Researcher: The target is the HutD protein from Kineococcus, with this sequence: MRTLDYDDVPDQPWRNGGGTTRELHRDERWRLSIATIRAAGRFSAFPGVERTFTVARGTLVLTVAGTAHRLLPGDLLEFAGEDEVRAAPDGEVTAVNVMTTRPHRARVRVGVPGAAEAFVDLTTLQTFFAVAPGDVTAQGVVVEGIT

The starting minibinder is: SKAMEEGAKEAEEKIMALLPPEERKRFLAALRAQYEEKMGKPAGKLKPHELLMELDAVENVKILEAAKLKKADEVYGIMLDFMLRFDPP

Here is the predicted structure of the unmutated complex.
Amino acid sequence: MRTLDYDDVPDQPWRNGGGTTRELHRDERWRLSIATIRAAGRFSAFPGVERTFTVARGTLVLTVAGTAHRLLPGDLLEFAGEDEVRAAPDGEVTAVNVMTTRPHRARVRVGVPGAAEAFVDLTTLQTFFAVAPGDVTAQGVVVEGIT
Amino acid sequence: SKAMEEGAKEAEEKIMALLPPEERKRFLAALRAQYEEKMGKPAGKLKPHELLMELDAVENVKILEAAKLKKADEVYGIMLDFMLRFDPP
């Protein structure tokens, strides 16, 4: 099991100035990142990927393909990278993003991890890779079953 | 920004290294056409990295559909890498 501290990850500003992203992992199959969302605006489209968006801190409305979803800490939403997405944060929001490149797949859920490729603690934002059953007892974003 | 311009130059260099000359011509033509369609103005003397800085995933997919590249998936991966570093999630 390998750990990655949130504060050690470089924080990259977006082109539009509306927030920042910390990339925690990326390979040819999948990507894990944590976004800090400070302003209302459009998310980028990423054709060819499946997305899972989970709120860690704060509250926002995420409008996906014209349907509004009010998301609180711990809420998770799945959508296609092709979908039109707008965010309306209520103050600053921290969110965990998982993208998988088709036809690769991952299961993403909120809970306590068993065996998992990655886990993000929703309270501390500490990240764990190559998690074995019983290694972590906290609640968070579990990324498992990557194929 | 300076980091974004450097990233776009890196993406341009990686893409051109993958493409034989005839595919480079098609890619550059498609890139310029998508810039002009999006911006409503001529690409002029803008360099390929300067065009990439103004385009998003929608234009990038259309570029690849038009350019008919053998290694389209690898080129898309380079473009996606640039977008994931500098665009909203």

Modeller: Every structure and effect described here comes from computational prediction, not measurement.

Researcher: Does changing the binder's Glu54 to Arg and Phe82 to His impair binding?

Modeller: No, predicted binding is left intact. Position 54, in helix 3, only grazes target Arg15 with either charge, and position 82, in helix 5, gives up an equally faint touch. The starting design remains the current lead.

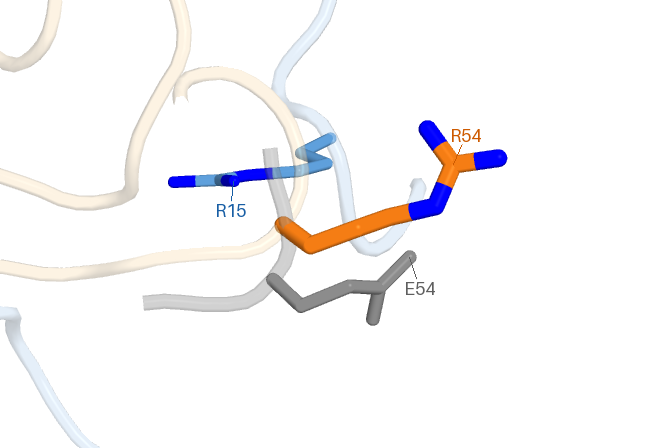
Glu54 to Arg near target Arg15, with the old side chain gray, the new one orange and target residues blue. Throughout, dashed lines are the polar contacts of just the one model drawn; only those that persist from model to model count as bonds in the text.

Researcher: Is Ala57 to Met likely to hurt the interaction?

Modeller: No, it probably stays the same. This helix 4 residue shifts from target Pro47 to Phe46, and binder Asp87 gains a hydrogen bond to target Ser44. Trading one hydrophobic contact for another seems to add little, so Ala stays.

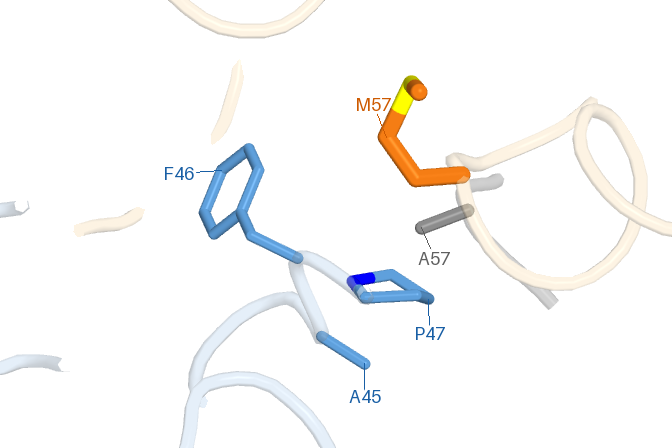
Ala57 to Met beside target Phe46 and Pro47.

Researcher: Would Met53 to Gly with Asp87 to Phe give me a better binder?

Modeller: No, a far worse one is predicted, with no reliable placement on the target. Met53, in helix 3, had a backbone hydrogen bond to target Arg15, and Asp87, in the tail, a salt bridge to it. Phe cannot replace that charge, though either change could be responsible. Neither is kept.

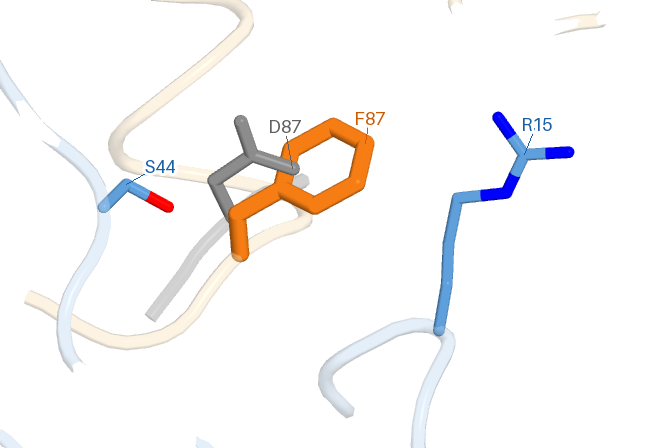
Asp87 to Phe near target Arg15 and Ser44.

Researcher: Before I order Asp81 to Thr with Phe86 to Leu, does that hurt binding?

Modeller: Yes, predicted binding suffers badly, and the complex becomes uncertain. In helix 5, Asp81 formed a salt bridge with target Arg26, while Phe86 bonded backbone to backbone with target Arg15. Their effects can't be separated here, and both changes are dropped.

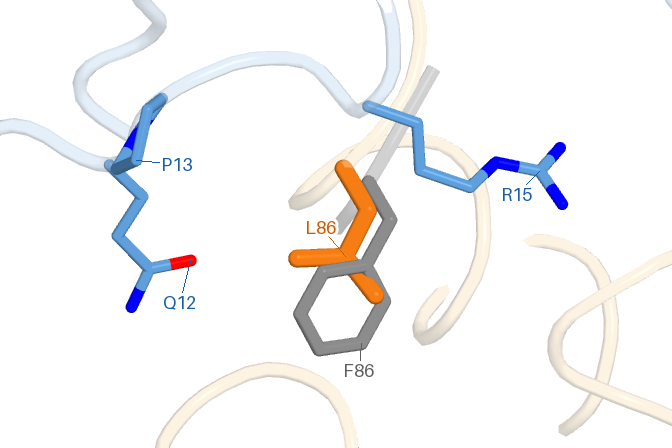
Phe86 to Leu near target Gln12, Pro13 and Arg15.

Researcher: What would you expect from Tyr76 to His with Leu84 to Asn?

Modeller: Probably weaker binding, without a dependable bound arrangement. Both sit in helix 5, where Tyr76 hydrogen-bonded to the backbone of target Pro47 and Leu84 lay against target Arg31, Phe46 and Met99. Polar Asn may suit that greasy patch poorly, or the shorter His may miss its bond. The current lead stands.

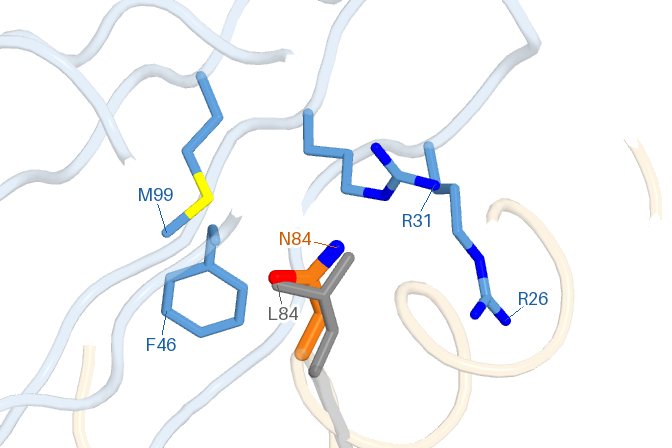
Leu84 to Asn among target Arg31, Phe46 and Met99.

Researcher: Does Leu84 to Phe impair binding?

Modeller: No, it greatly improves predicted binding. The ring keeps contact with target Arg31 and Met99 and, leaving Phe46, reaches Glu23, Leu32 and Ser33. Binder Pro89 also meets target Asn97. A larger hydrophobic group seems to cover these strands better, and this becomes the current lead.

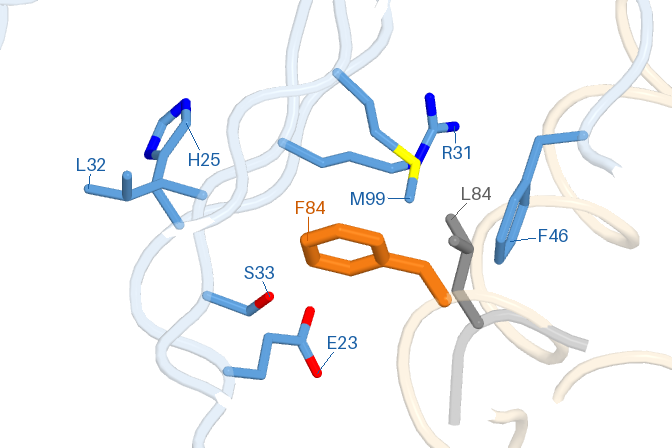
Leu84 to Phe among target Glu23, Arg31, Leu32, Ser33 and Met99.

Researcher: Is Phe86 to Val likely to hurt the interaction?

Modeller: Yes, it likely hurts a great deal. The backbone bond to target Arg15 survives, but contact with target Gln12 goes, as does binder Pro89's backbone bond to target Ser44. Short, branched Val may unsettle the adjoining tail. Phe stays.

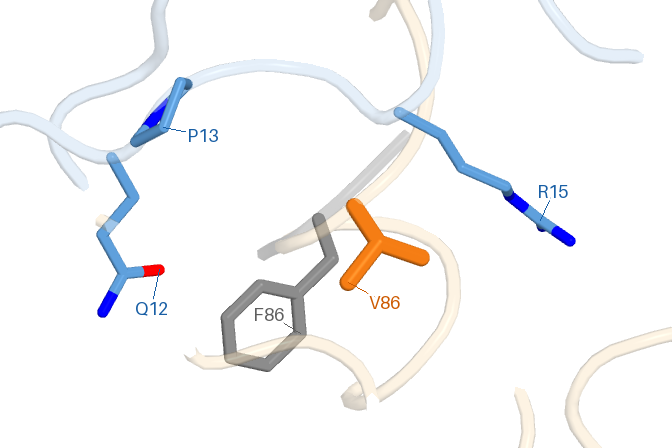
Phe86 to Val near target Gln12 and Arg15.

Researcher: Would Glu37 to Lys with Asp81 to Gly give me a better binder?

Modeller: Yes, a better one is predicted. Position 37, in helix 2, makes no lasting target contact either way. Gly81 gives up salt bridges to target Arg26 and Arg31, but binder Ala57 and Phe84 now meet target Phe46, and binder Lys14 no longer sits near the like-charged Arg26. The binder may settle more comfortably, though neither change can be credited alone. Both enter the current lead.

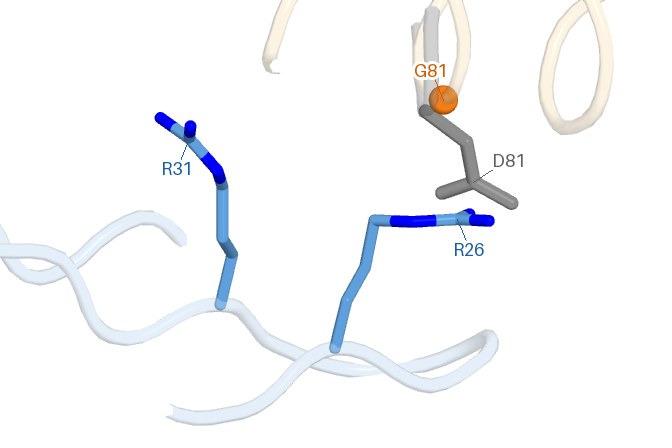
Asp81 to Gly near target Arg26 and Arg31.

Researcher: Before I order Phe82 to Tyr with Phe86 to Arg, does that hurt binding?

Modeller: No, the prediction is essentially neutral. Tyr82 stays clear of the target. Arg86 loses target Gln12 but keeps the backbone bond and lies along target Arg15. A new salt bridge from binder Asp56 to Arg15 may offset the repulsion between the arginines. Neither change is adopted.

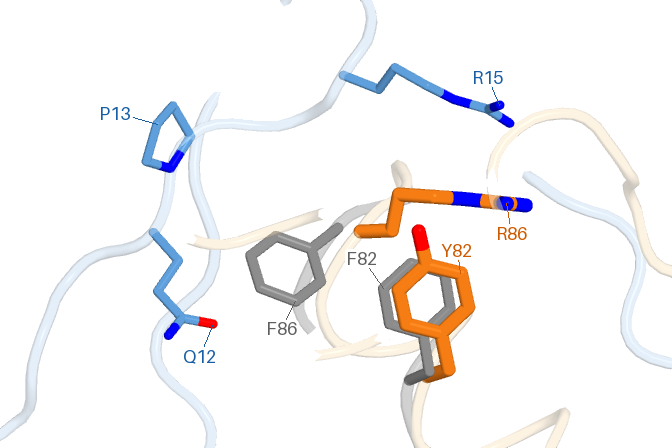
Phe86 to Arg and Phe82 to Tyr near target Gln12 and Arg15.

Researcher: What would you expect Leu80 to Lys to do?

Modeller: Probably weaken binding sharply. Leu80, in helix 5, rests against target Phe46, whereas Lys merely brushes target Pro47 and Thr101. Binder Ala57 also slips off Phe46. That ring seems to need a hydrophobic partner, so Leu stays.

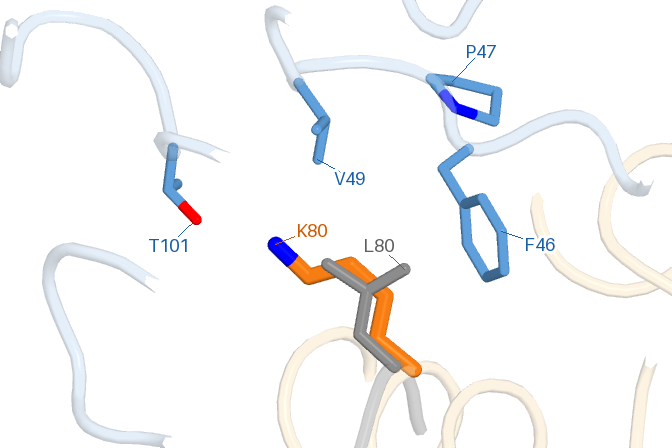
Leu80 to Lys near target Phe46, Pro47 and Thr101.

Researcher: Does Glu54 to Met with Leu80 to Ala impair binding?

Modeller: Yes, predicted binding is severely impaired. Position 54 still only grazes target Arg15, while Ala80 hardly reaches target Phe46, which binder Ala57 again leaves. Lost bulk at 80 is the likelier cause, though this step doesn't isolate it. Both changes are discarded.

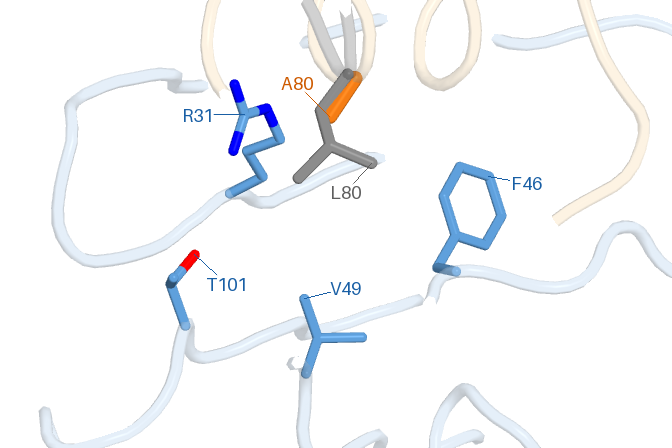
Leu80 to Ala near target Arg31 and Phe46.

Researcher: Is Leu55 to Phe with Arg85 to Val likely to hurt the interaction?

Modeller: No, it probably stays the same. Loop residue 55 goes from skimming target Arg15 to a backbone hydrogen bond with it. In helix 5, Val85 nestles against target Gln12 and Glu23, where Arg made only glancing contact. The added contacts bring no evident gain, so the current lead holds.

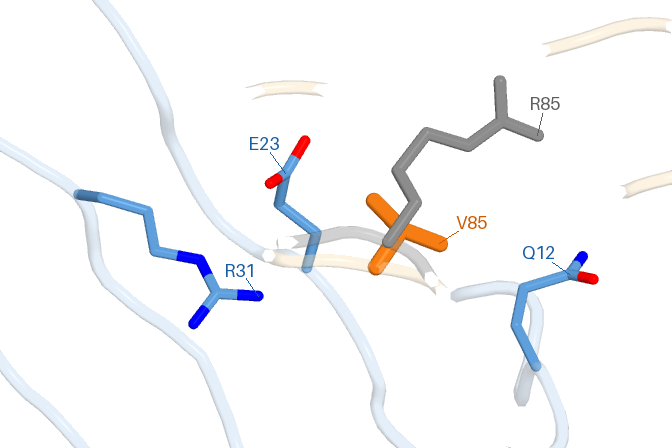
Arg85 to Val near target Gln12, Glu23 and Arg31.

Researcher: Would Met53 to Ala give me a better binder?

Modeller: No, a worse one is predicted. The backbone bond to target Arg15 remains, but binder Pro88 loses touch with target Asn16. The Met side chain may support the binder's local shape, so it stays.

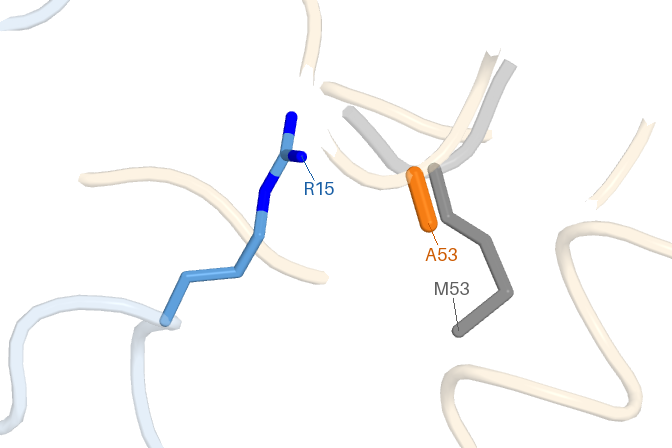
Met53 to Ala beside target Arg15.

Researcher: Before I order Met53 to Gly alone, does it hurt binding?

Modeller: Yes, predicted binding suffers. Again the bond to target Arg15 persists, while binder Ala57 slides from target Phe46 to Pro47. This too suggests the side chain matters indirectly, and Met is retained.

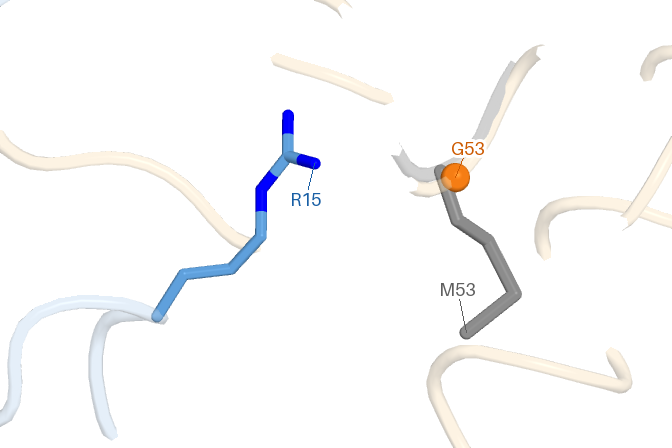
Met53 to Gly beside target Arg15.

Researcher: What would you expect from Met53 to Glu with Leu55 to Glu?

Modeller: Probably much weaker binding, with no trustworthy docked structure. Both residues lay by target Arg15, so acids might look attractive. But Met53 bonded through its backbone, and charging two hydrophobic positions may disturb the turn presenting it. Neither change is kept.

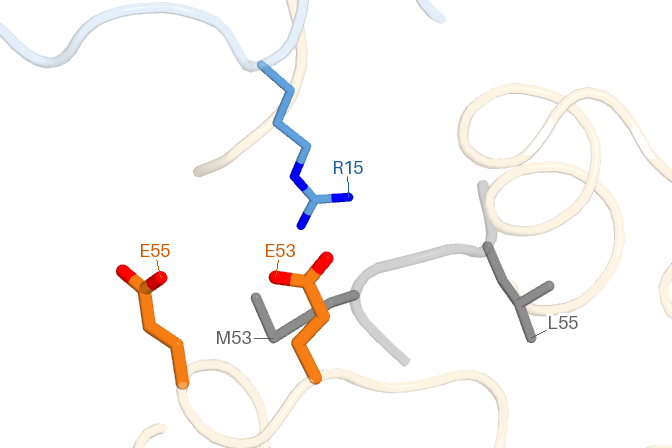
Met53 to Glu and Leu55 to Glu near target Arg15.

Researcher: Does Val75 to Leu with Met83 to Tyr impair binding?

Modeller: No, it improves predicted binding. Both are in helix 5. Position 75 has no persistent target contact before or after, and Tyr83 lightly touches target Arg15 as well as the Phe46 that Met brushed. Binder Val58 gains contact with target Pro47. These small differences don't clearly explain the gain or assign it to either change. Both are kept.

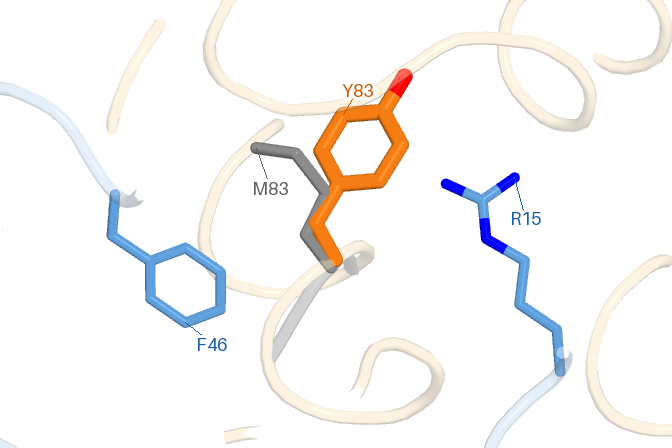
Met83 to Tyr near target Arg15 and Phe46.

Researcher: Which design is best overall?

Modeller: The one carrying Glu37 to Lys, Val75 to Leu, Asp81 to Gly, Met83 to Tyr and Leu84 to Phe. It is predicted to bind far better than the start, with a confidently modelled interface.

Its sequence is: SKAMEEGAKEAEEKIMALLPPEERKRFLAALRAQYEKKMGKPAGKLKPHELLMELDAVENVKILEAAKLKKADELYGIMLGFYFRFDPP

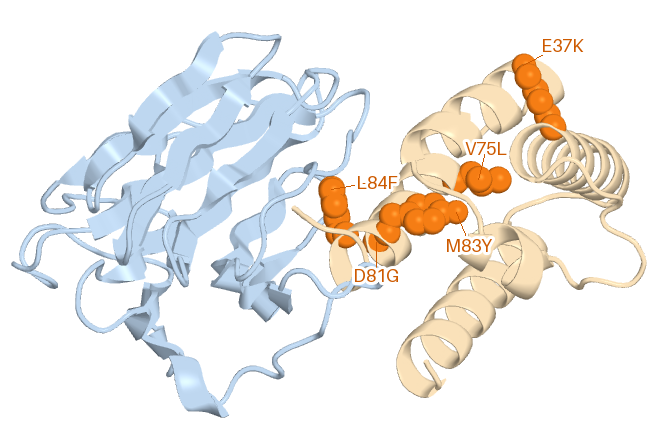
The final complex, with the target pale blue, the binder pale orange and changed side chains as orange spheres.

Researcher: What does this target want from a binder?

Modeller: The predictions favor hydrophobic cover for target Phe46, Pro47 and Met99. On the binder, that means Leu at 80 and an aromatic ring at 84, with Ala57, Val58, Val61 and Tyr76 alongside. The salt bridges from binder position 81 appear dispensable.

The best model also holds target Arg15 through the backbones of binder residues 53, 55 and 86 and a salt bridge from Asp87. Binder Pro88 and Pro89 lie against target Trp14 and bond to Ser44, though neither was varied. Met is favored at 53, and a large side chain at 86: Phe, or Arg when paired with Tyr82.

The predictions argue against Lys at 80, shrinking 53 and Val at 86. Ala at 80, Asn at 84, Phe at 87 and acids at 53 and 55 also look risky, though each appeared only alongside another change.